The starting design was a 64-residue helical minibinder that laid its second and third helices against a largely helical face of a DNA alkylation repair enzyme from Bacillus thermotolerans. All structures and effects on binding described here are a computer model's judgement of the interface, and none was measured.

The target, possibly a single domain of the enzyme: MSWLSSLIVKKSWWDTIDVLSPRIIGDMFSRNNELIDLFADQWIEDENIWLQRSAILYQLYYKDKTDEERLFRYIVRRADSKEFFVQKAIGWALRQYAKTRPESVRDFVASHDLKPLSKREALKHLK

The starting binder: MSDEMEERARKLFERLRRKPENGETFTEEDVIEFIELMREFSSSDSIEVLKIILEILSIFLKSQ

The two are predicted to dock like this:
Amino acid sequence: MSWLSSLIVKKSWWDTIDVLSPRIIGDMFSRNNELIDLFADQWIEDENIWLQRSAILYQLYYKDKTDEERLFRYIVRRADSKEFFVQKAIGWALRQYAKTRPESVRDFVASHDLKPLSKREALKHLK
Amino acid sequence: MSDEMEERARKLFERLRRKPENGETFTEEDVIEFIELMREFSSSDSIEVLKIILEILSIFLKSQ
Repeated sequence: MSWLSSLIVKKSWWDTIDVLSPRIIGDMFSRNNELIDLFADQWIEDENIWLQRSAILYQLYYKDKTDEERLFRYIVRRADSKEFFVQKAIGWALRQYAKTRPESVRDFVASHDLKPLSKREALKHLK
Repeated sequence: MSDEMEERARKLFERLRRKPENGETFTEEDVIEFIELMREFSSSDSIEVLKIILEILSIFLKSQ
């Protein structure tokens, strides 16, 4: 269980942090909205793409409690990113939000210049 | 109780934030210790504990 489990945990740990971050961060922010201004606003401006990704994704499971203005503002801020994982985060956030507000997402994608990957993913399940 | 949580979080934060400054990398033990802190305290009512957890998370995310 020792060294092999450690190697598996190390690789899965970075992936796990990335996957769990929307749930954990989202839960903290939903209970303590002042943390959004203190952390998410700074993260979207940080040069580190994983912080940018966390700012884009923390509302992933908010459904009708999504702060749409902030979500779209963060996506616009990074819409020109060449980074694959940022483009995927934008697509994922919009695809998930489209389950709640399909017309809002459709209008947003139509009125903004998103990378092809982000646009394709955002519209994947829209008609 | 909240003071004890805050103390644990602060001690971990100070130890971990020095590692990038010293050119050190994070170990498996560092990650496990943070996950345990997060599991125990992420639902805390203490805003100060939550701030510290988010600062530590930011450190780990930057190290990827």

The binder's second helix ran past target K10, W13, I24 and M28 to a backbone hydrogen bond with R31. Its third helix covered a hydrophobic stretch formed by target I25, M28, F29, L35, F39 and W43, and the chain ended beside target W14, W50 and L51.

Round 1 made K51->E in the third helix, where the lysine lay against target F39. Predicted binding was weaker, and the variant could not be placed reliably on the target. The charge reversal may have been unwelcome near a target helix that carries acidic residues such as E34.

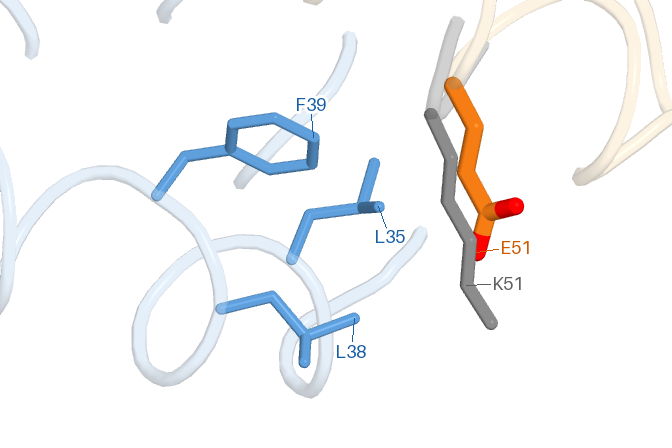
K51->E beside target L35, L38 and F39, with the old side chain in gray, the new one in orange and target residues in blue. Here and below, any dashes link polar atoms that lie close in one sampled model; the text goes by what most predictions agree on, which may be fewer bonds.

In round 2, E28->K replaced a second-helix glutamate that touched target K10. This too gave weaker predicted binding, with no dependable model of the complex. Repulsion between the two lysines is a plausible cause.

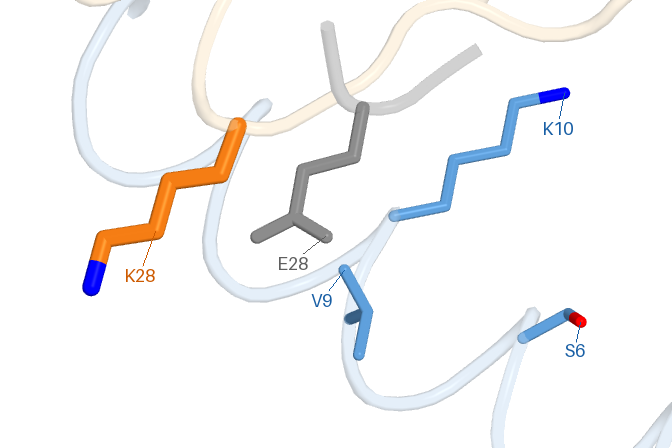
E28->K with target S6, V9 and K10.

Round 3 tried L57->I, at a third-helix leucine resting on target I25. Predicted binding hardly changed, so the starting design remained the running best. Isoleucine touched the same I25, with a few contacts shifting elsewhere, which suggests that moving the branch point of an equally large side chain offered little.

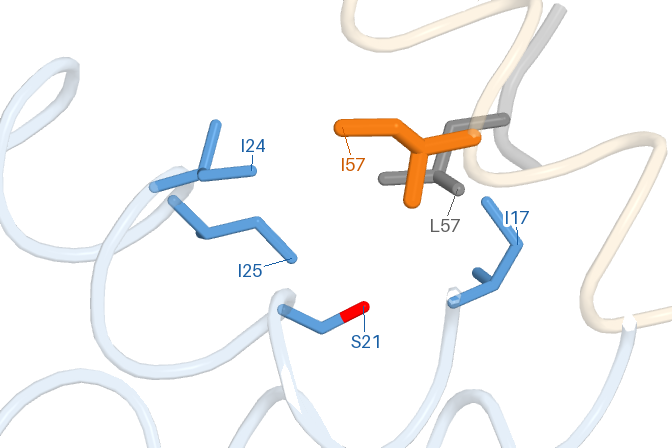
L57->I among target I17, S21, I24 and I25.

Round 4 combined I35->F + L54->M + L61->E. Binder I35, in the second helix, had only grazed target W13. In the third helix, L54 sat among target M28, F29, L35, F39 and W43, and L61 lay on W50 and L51. The combination weakened predicted binding and left the binder's placement uncertain. Disturbed hydrophobic packing seems likely, though no single mutation can be blamed.

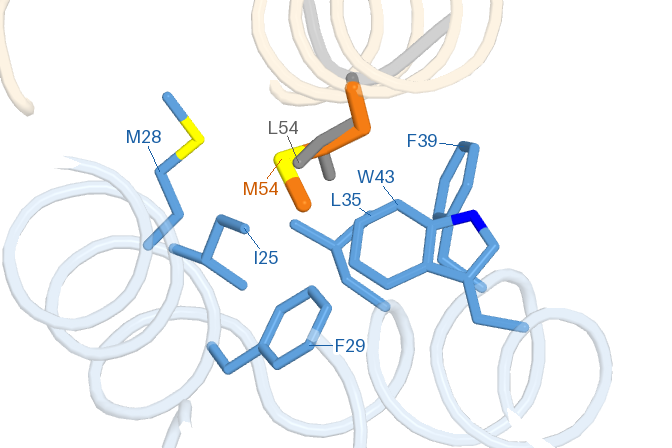
L54->M, with the variant superimposed on the earlier design's pose, among target I25, M28, F29, L35, F39 and W43.

Round 5 changed the binder's terminal residue, Q64->R. The glutamine had touched target W14 and W50 and hydrogen-bonded to the W14 backbone. Predicted binding became stronger, and this variant took over as the running best. Arginine gave up that hydrogen bond but stayed against both tryptophans and formed a salt bridge with target D18. Its long stem and positive tip probably suit a site where aromatic rings adjoin an acid.

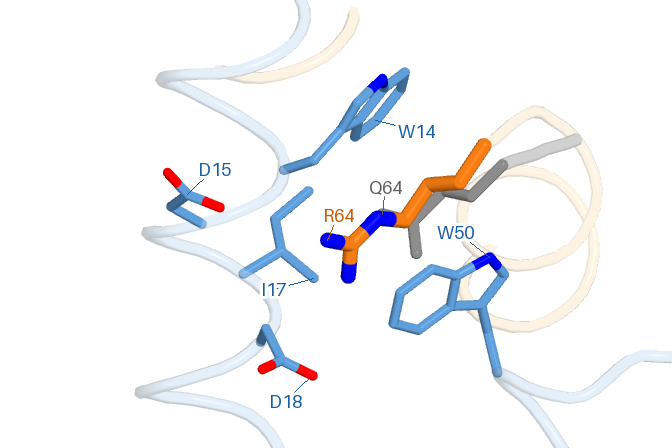
Q64->R near target W14, D18 and W50.

In round 6, E55->S shortened a third-helix glutamate that leaned on target F39. The predicted strength of binding was much the same, and the mutation was not kept. Serine only brushed F39, while binder K51 picked up target L38 and other contacts shifted. Either the glutamate contributed little or those adjustments made up for it.

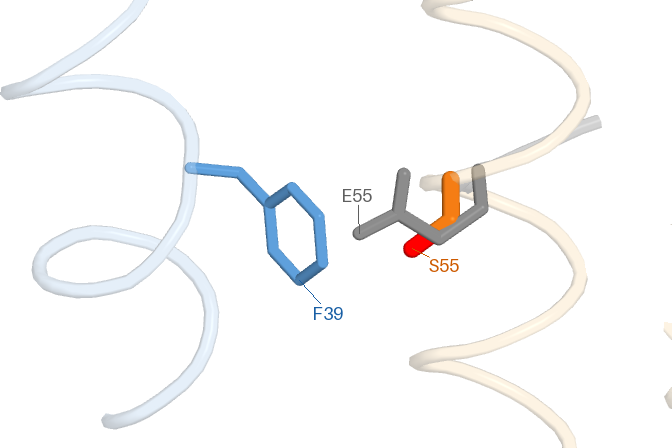
E55->S next to target F39.

Round 7 made R64->W, replacing the arginine that touched target W14 and W50 and paired with D18. Binding was predicted to be weaker than for the running best. The tryptophan settled against target K10, W13 and W14, leaving both W50 and D18. Extra aromatic surface apparently could not replace what the arginine had supplied.

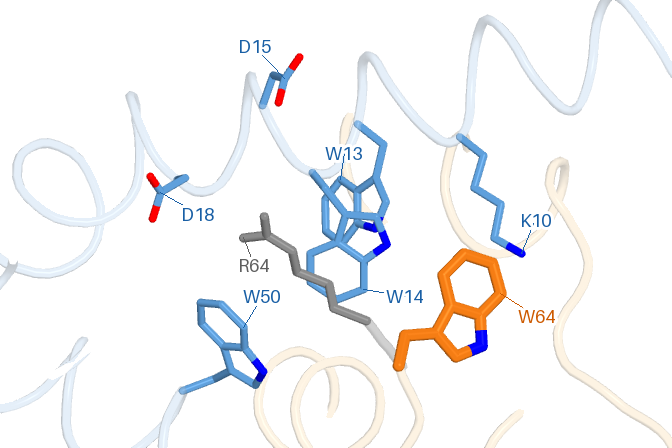
R64->W with target K10, W13, W14, D18 and W50.

Round 8 introduced S58->F at a third-helix serine in light contact with target W43 and L51. Predicted binding was far weaker, and no trustworthy arrangement of the complex emerged. A bulky, rigid ring may simply not fit between the helix and the target here.

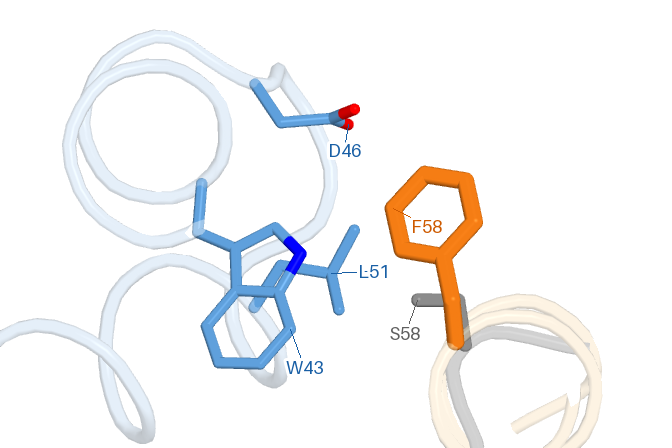
S58->F beside target W43, D46 and L51.

Round 9 brought L57->F, at the leucine that lay on target I25. The result was stronger predicted binding, and F57 joined R64 in the running best. Phenylalanine kept I25 and also reached target S21, W43 and S54, while binder L54 gained contact with I25. Since isoleucine had made no difference here, the larger ring probably filled space that neither aliphatic side chain could reach.

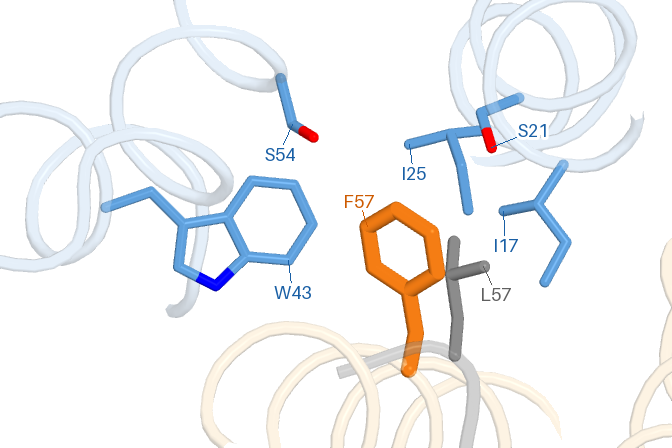
L57->F among target I17, S21, I25, W43 and S54.

Round 10 made the same substitution a helical turn along, L61->F. This leucine touched target W50 and L51 and had a backbone hydrogen bond to N48. Here predicted binding weakened. The ring kept those contacts and added target W14 and I17, but binder R64 lost its salt bridge with target D18. The added packing may have come at the expense of a more valuable neighbouring interaction.

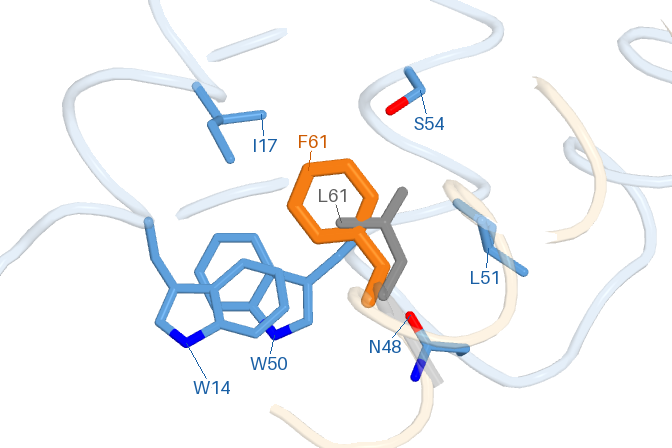
L61->F with target W14, I17, N48, W50 and L51.

In round 11, M38->Y replaced a second-helix methionine lying on target I24. Predicted binding stayed about level, and the running best was unchanged. Tyrosine held I24, reached target M28 and hydrogen-bonded to D27. Other packing appeared nearby, but binder F57 came away from target W43, so gains and losses may have cancelled.

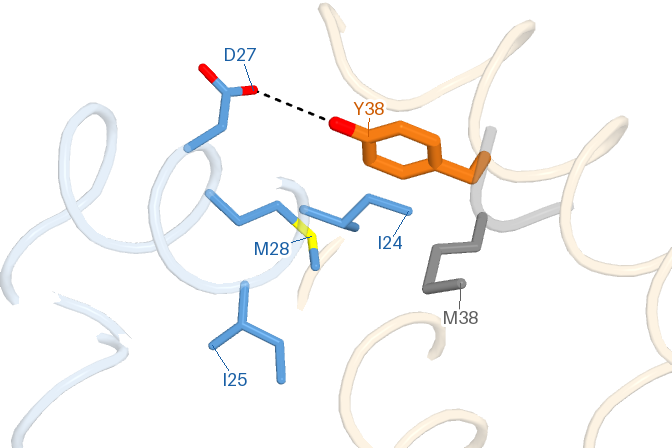
M38->Y beside target I24, I25, D27 and M28.

Round 12 combined E36->H + K51->E + E55->D. Binder E36, in the second helix, had skimmed target M1, and K51 and E55 both touched target F39. Together the mutations gave weaker predicted binding. The histidine found no lasting partner, both acids stayed on F39, and binder I47 lost target N32. Suspicion falls on K51->E because of round 1, although this round did not separate the three.

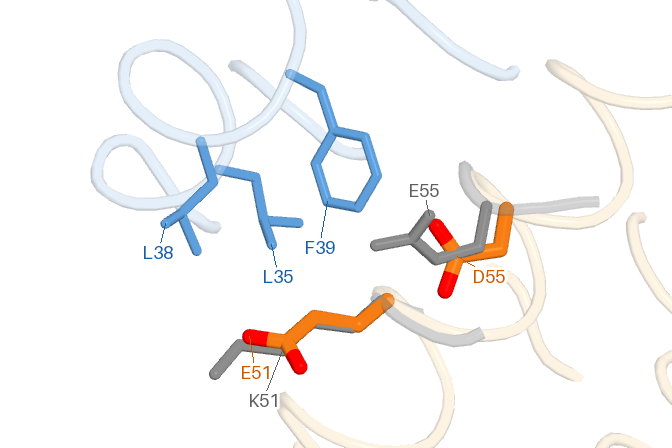
K51->E + E55->D near target L35, L38 and F39.

Round 13 tried R39->I, at a second-helix arginine that had no consistent contact with the target. Binding was predicted to be stronger, and I39 was carried into the running best. The isoleucine made only glancing contact with target I24, so the contacts do not really explain the gain.

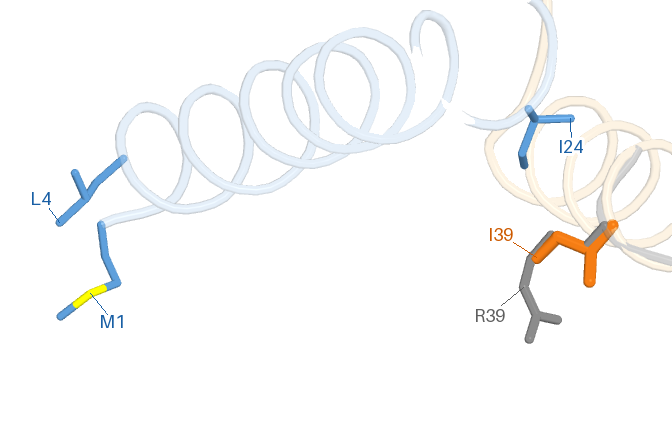
R39->I with target M1, L4 and I24.

In round 14, L54->D replaced the leucine surrounded by target I25, M28, F29, L35, F39 and W43. Predicted binding became much weaker, and the binder no longer had a well-defined position. Aspartate would both remove hydrophobic packing and bring a charge into a greasy hollow, where shedding its water is costly.

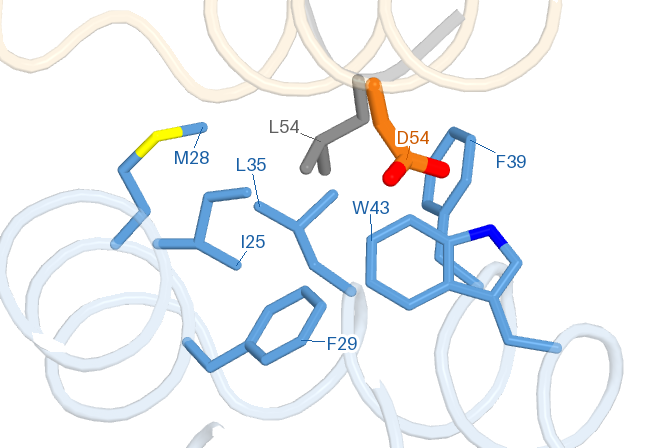
L54->D, with the variant superimposed on the earlier design's pose, among target I25, M28, F29, L35, F39 and W43.

Round 15 made S42->G in the second helix, where the serine touched target M28 and made a backbone hydrogen bond to R31. There was no appreciable change in predicted binding, and serine stayed. Glycine lost M28 but preserved the hydrogen bond, suggesting that the side chain mattered little.

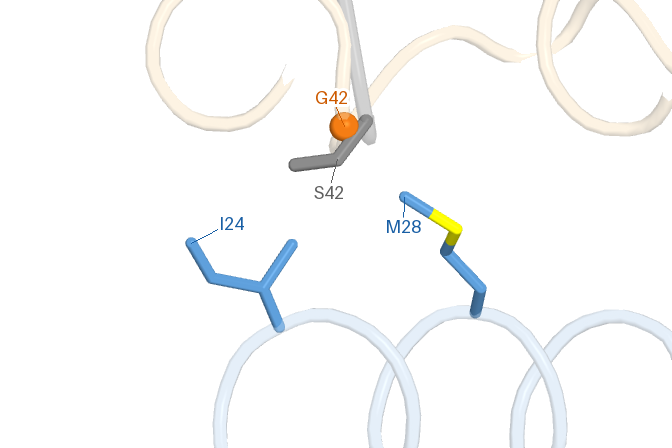
S42->G beside target I24 and M28.

Round 16 introduced K62->I near the end of the third helix, where the lysine rested on target L51. Predicted binding came out weaker. Isoleucine touched L51 as well, leaving no explanation in the contacts. The positive charge may have helped near target D46, with which this lysine had paired in the starting design.

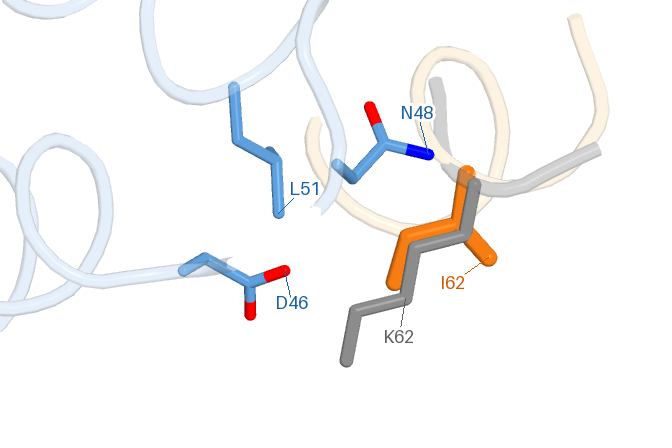
K62->I with target D46, N48 and L51.

Round 17 combined V31->G + S58->E + L61->Q. In the running best, second-helix V31 touched target W13, S58 hydrogen-bonded to target W43, and L61 lay on target W50 and L51. Predicted binding strengthened, and all three mutations were kept. E58 retained the hydrogen bond while lying against target F39 and W43, perhaps because a flexible chain can fit where a phenyl ring could not. Q61 held the leucine's partners and made a backbone hydrogen bond to target N48. G31 scarcely reached W13, but binder F26 and I35 now met that ring, and I35 also touched target T16. Any of these changes could have contributed.

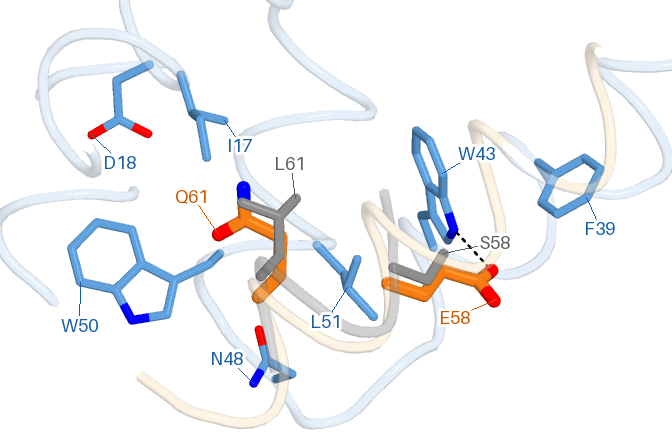
L61->Q + S58->E among target F39, W43, N48, W50 and L51.

In round 18, I47->V trimmed an isoleucine early in the third helix that touched target N32, E34 and L35. Predicted binding was essentially unaltered, and the running best kept isoleucine. Valine only just reached the same residues, so close packing at this end of the interface seems to have counted for little.

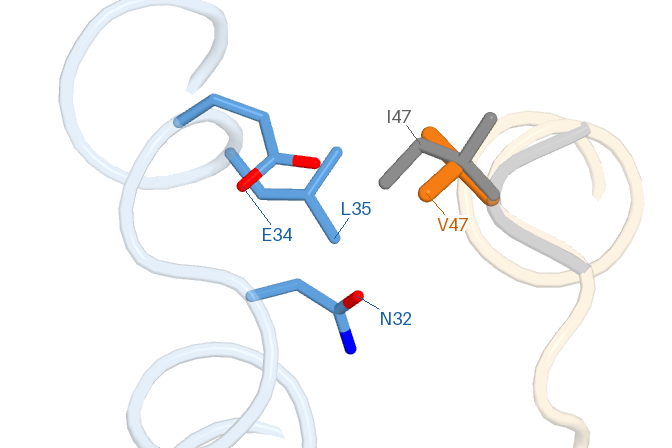
I47->V next to target N32, E34 and L35.

Round 19 made I32->L + E58->K + R64->N. Binder I32, in the second helix, had no regular target partner. E58 lay on target F39 and W43 and hydrogen-bonded to the latter, while R64 touched target W14 and W50 and paired with D18. The prediction was for weaker binding. L32 remained out of steady contact, K58 touched target L51 in place of F39 and W43, and N64 kept the tryptophans without the salt bridge. The lost interactions probably outweighed a new hydrogen bond from binder Q61 to target S54, though the mutations' shares cannot be separated.

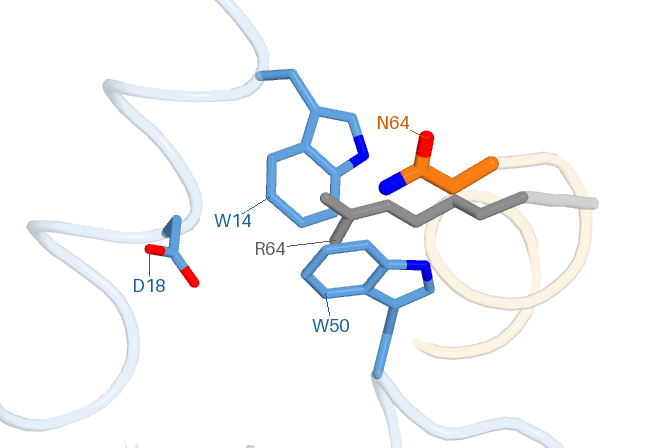
R64->N near target W14, D18 and W50.

The best design overall was the one from round 17, carrying V31->G + R39->I + L57->F + S58->E + L61->Q + Q64->R. Its predicted binding was far stronger than the starting design's, and its interface was modelled with confidence.

Its sequence: MSDEMEERARKLFERLRRKPENGETFTEEDGIEFIELMIEFSSSDSIEVLKIILEIFEIFQKSR

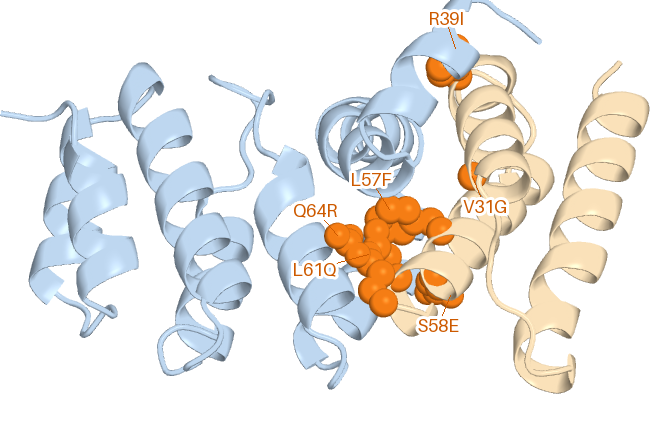
The whole final complex, with the target in pale blue, the binder in pale orange and the side chains that differ from the start as orange spheres.

Against this target, the predictions favor a hydrophobic centre on the binder's third helix, with leucine at 54 in the hollow lined by target I25, M28, F29, L35, F39 and W43, and phenylalanine at 57 reaching toward target I17, S21, I25, W43 and S54. At binder position 64 they favor arginine, which can lie on target W14 and W50 while pairing with D18. Glutamate at binder 58, hydrogen-bonded to target W43, glutamine at 61 and glycine at 31 are supported only as a set. The second helix supplies a nonpolar flank, with binder F34, I35, M38 and I39 covering the target from W13 to I24. Isoleucine was preferred to arginine at 39, and in the final model it lay on target L20.

Binder positions 38, 42, 47 and 55 tolerated the single substitutions tried. The predictions argue most strongly against aspartate at 54 and a bulky ring at 58, and also against reversing the charge at 28 or 51 or trading the lysine at 62 for isoleucine. They likewise disfavor aromatic residues at 61 or 64 that find new packing but give up the salt bridge to target D18.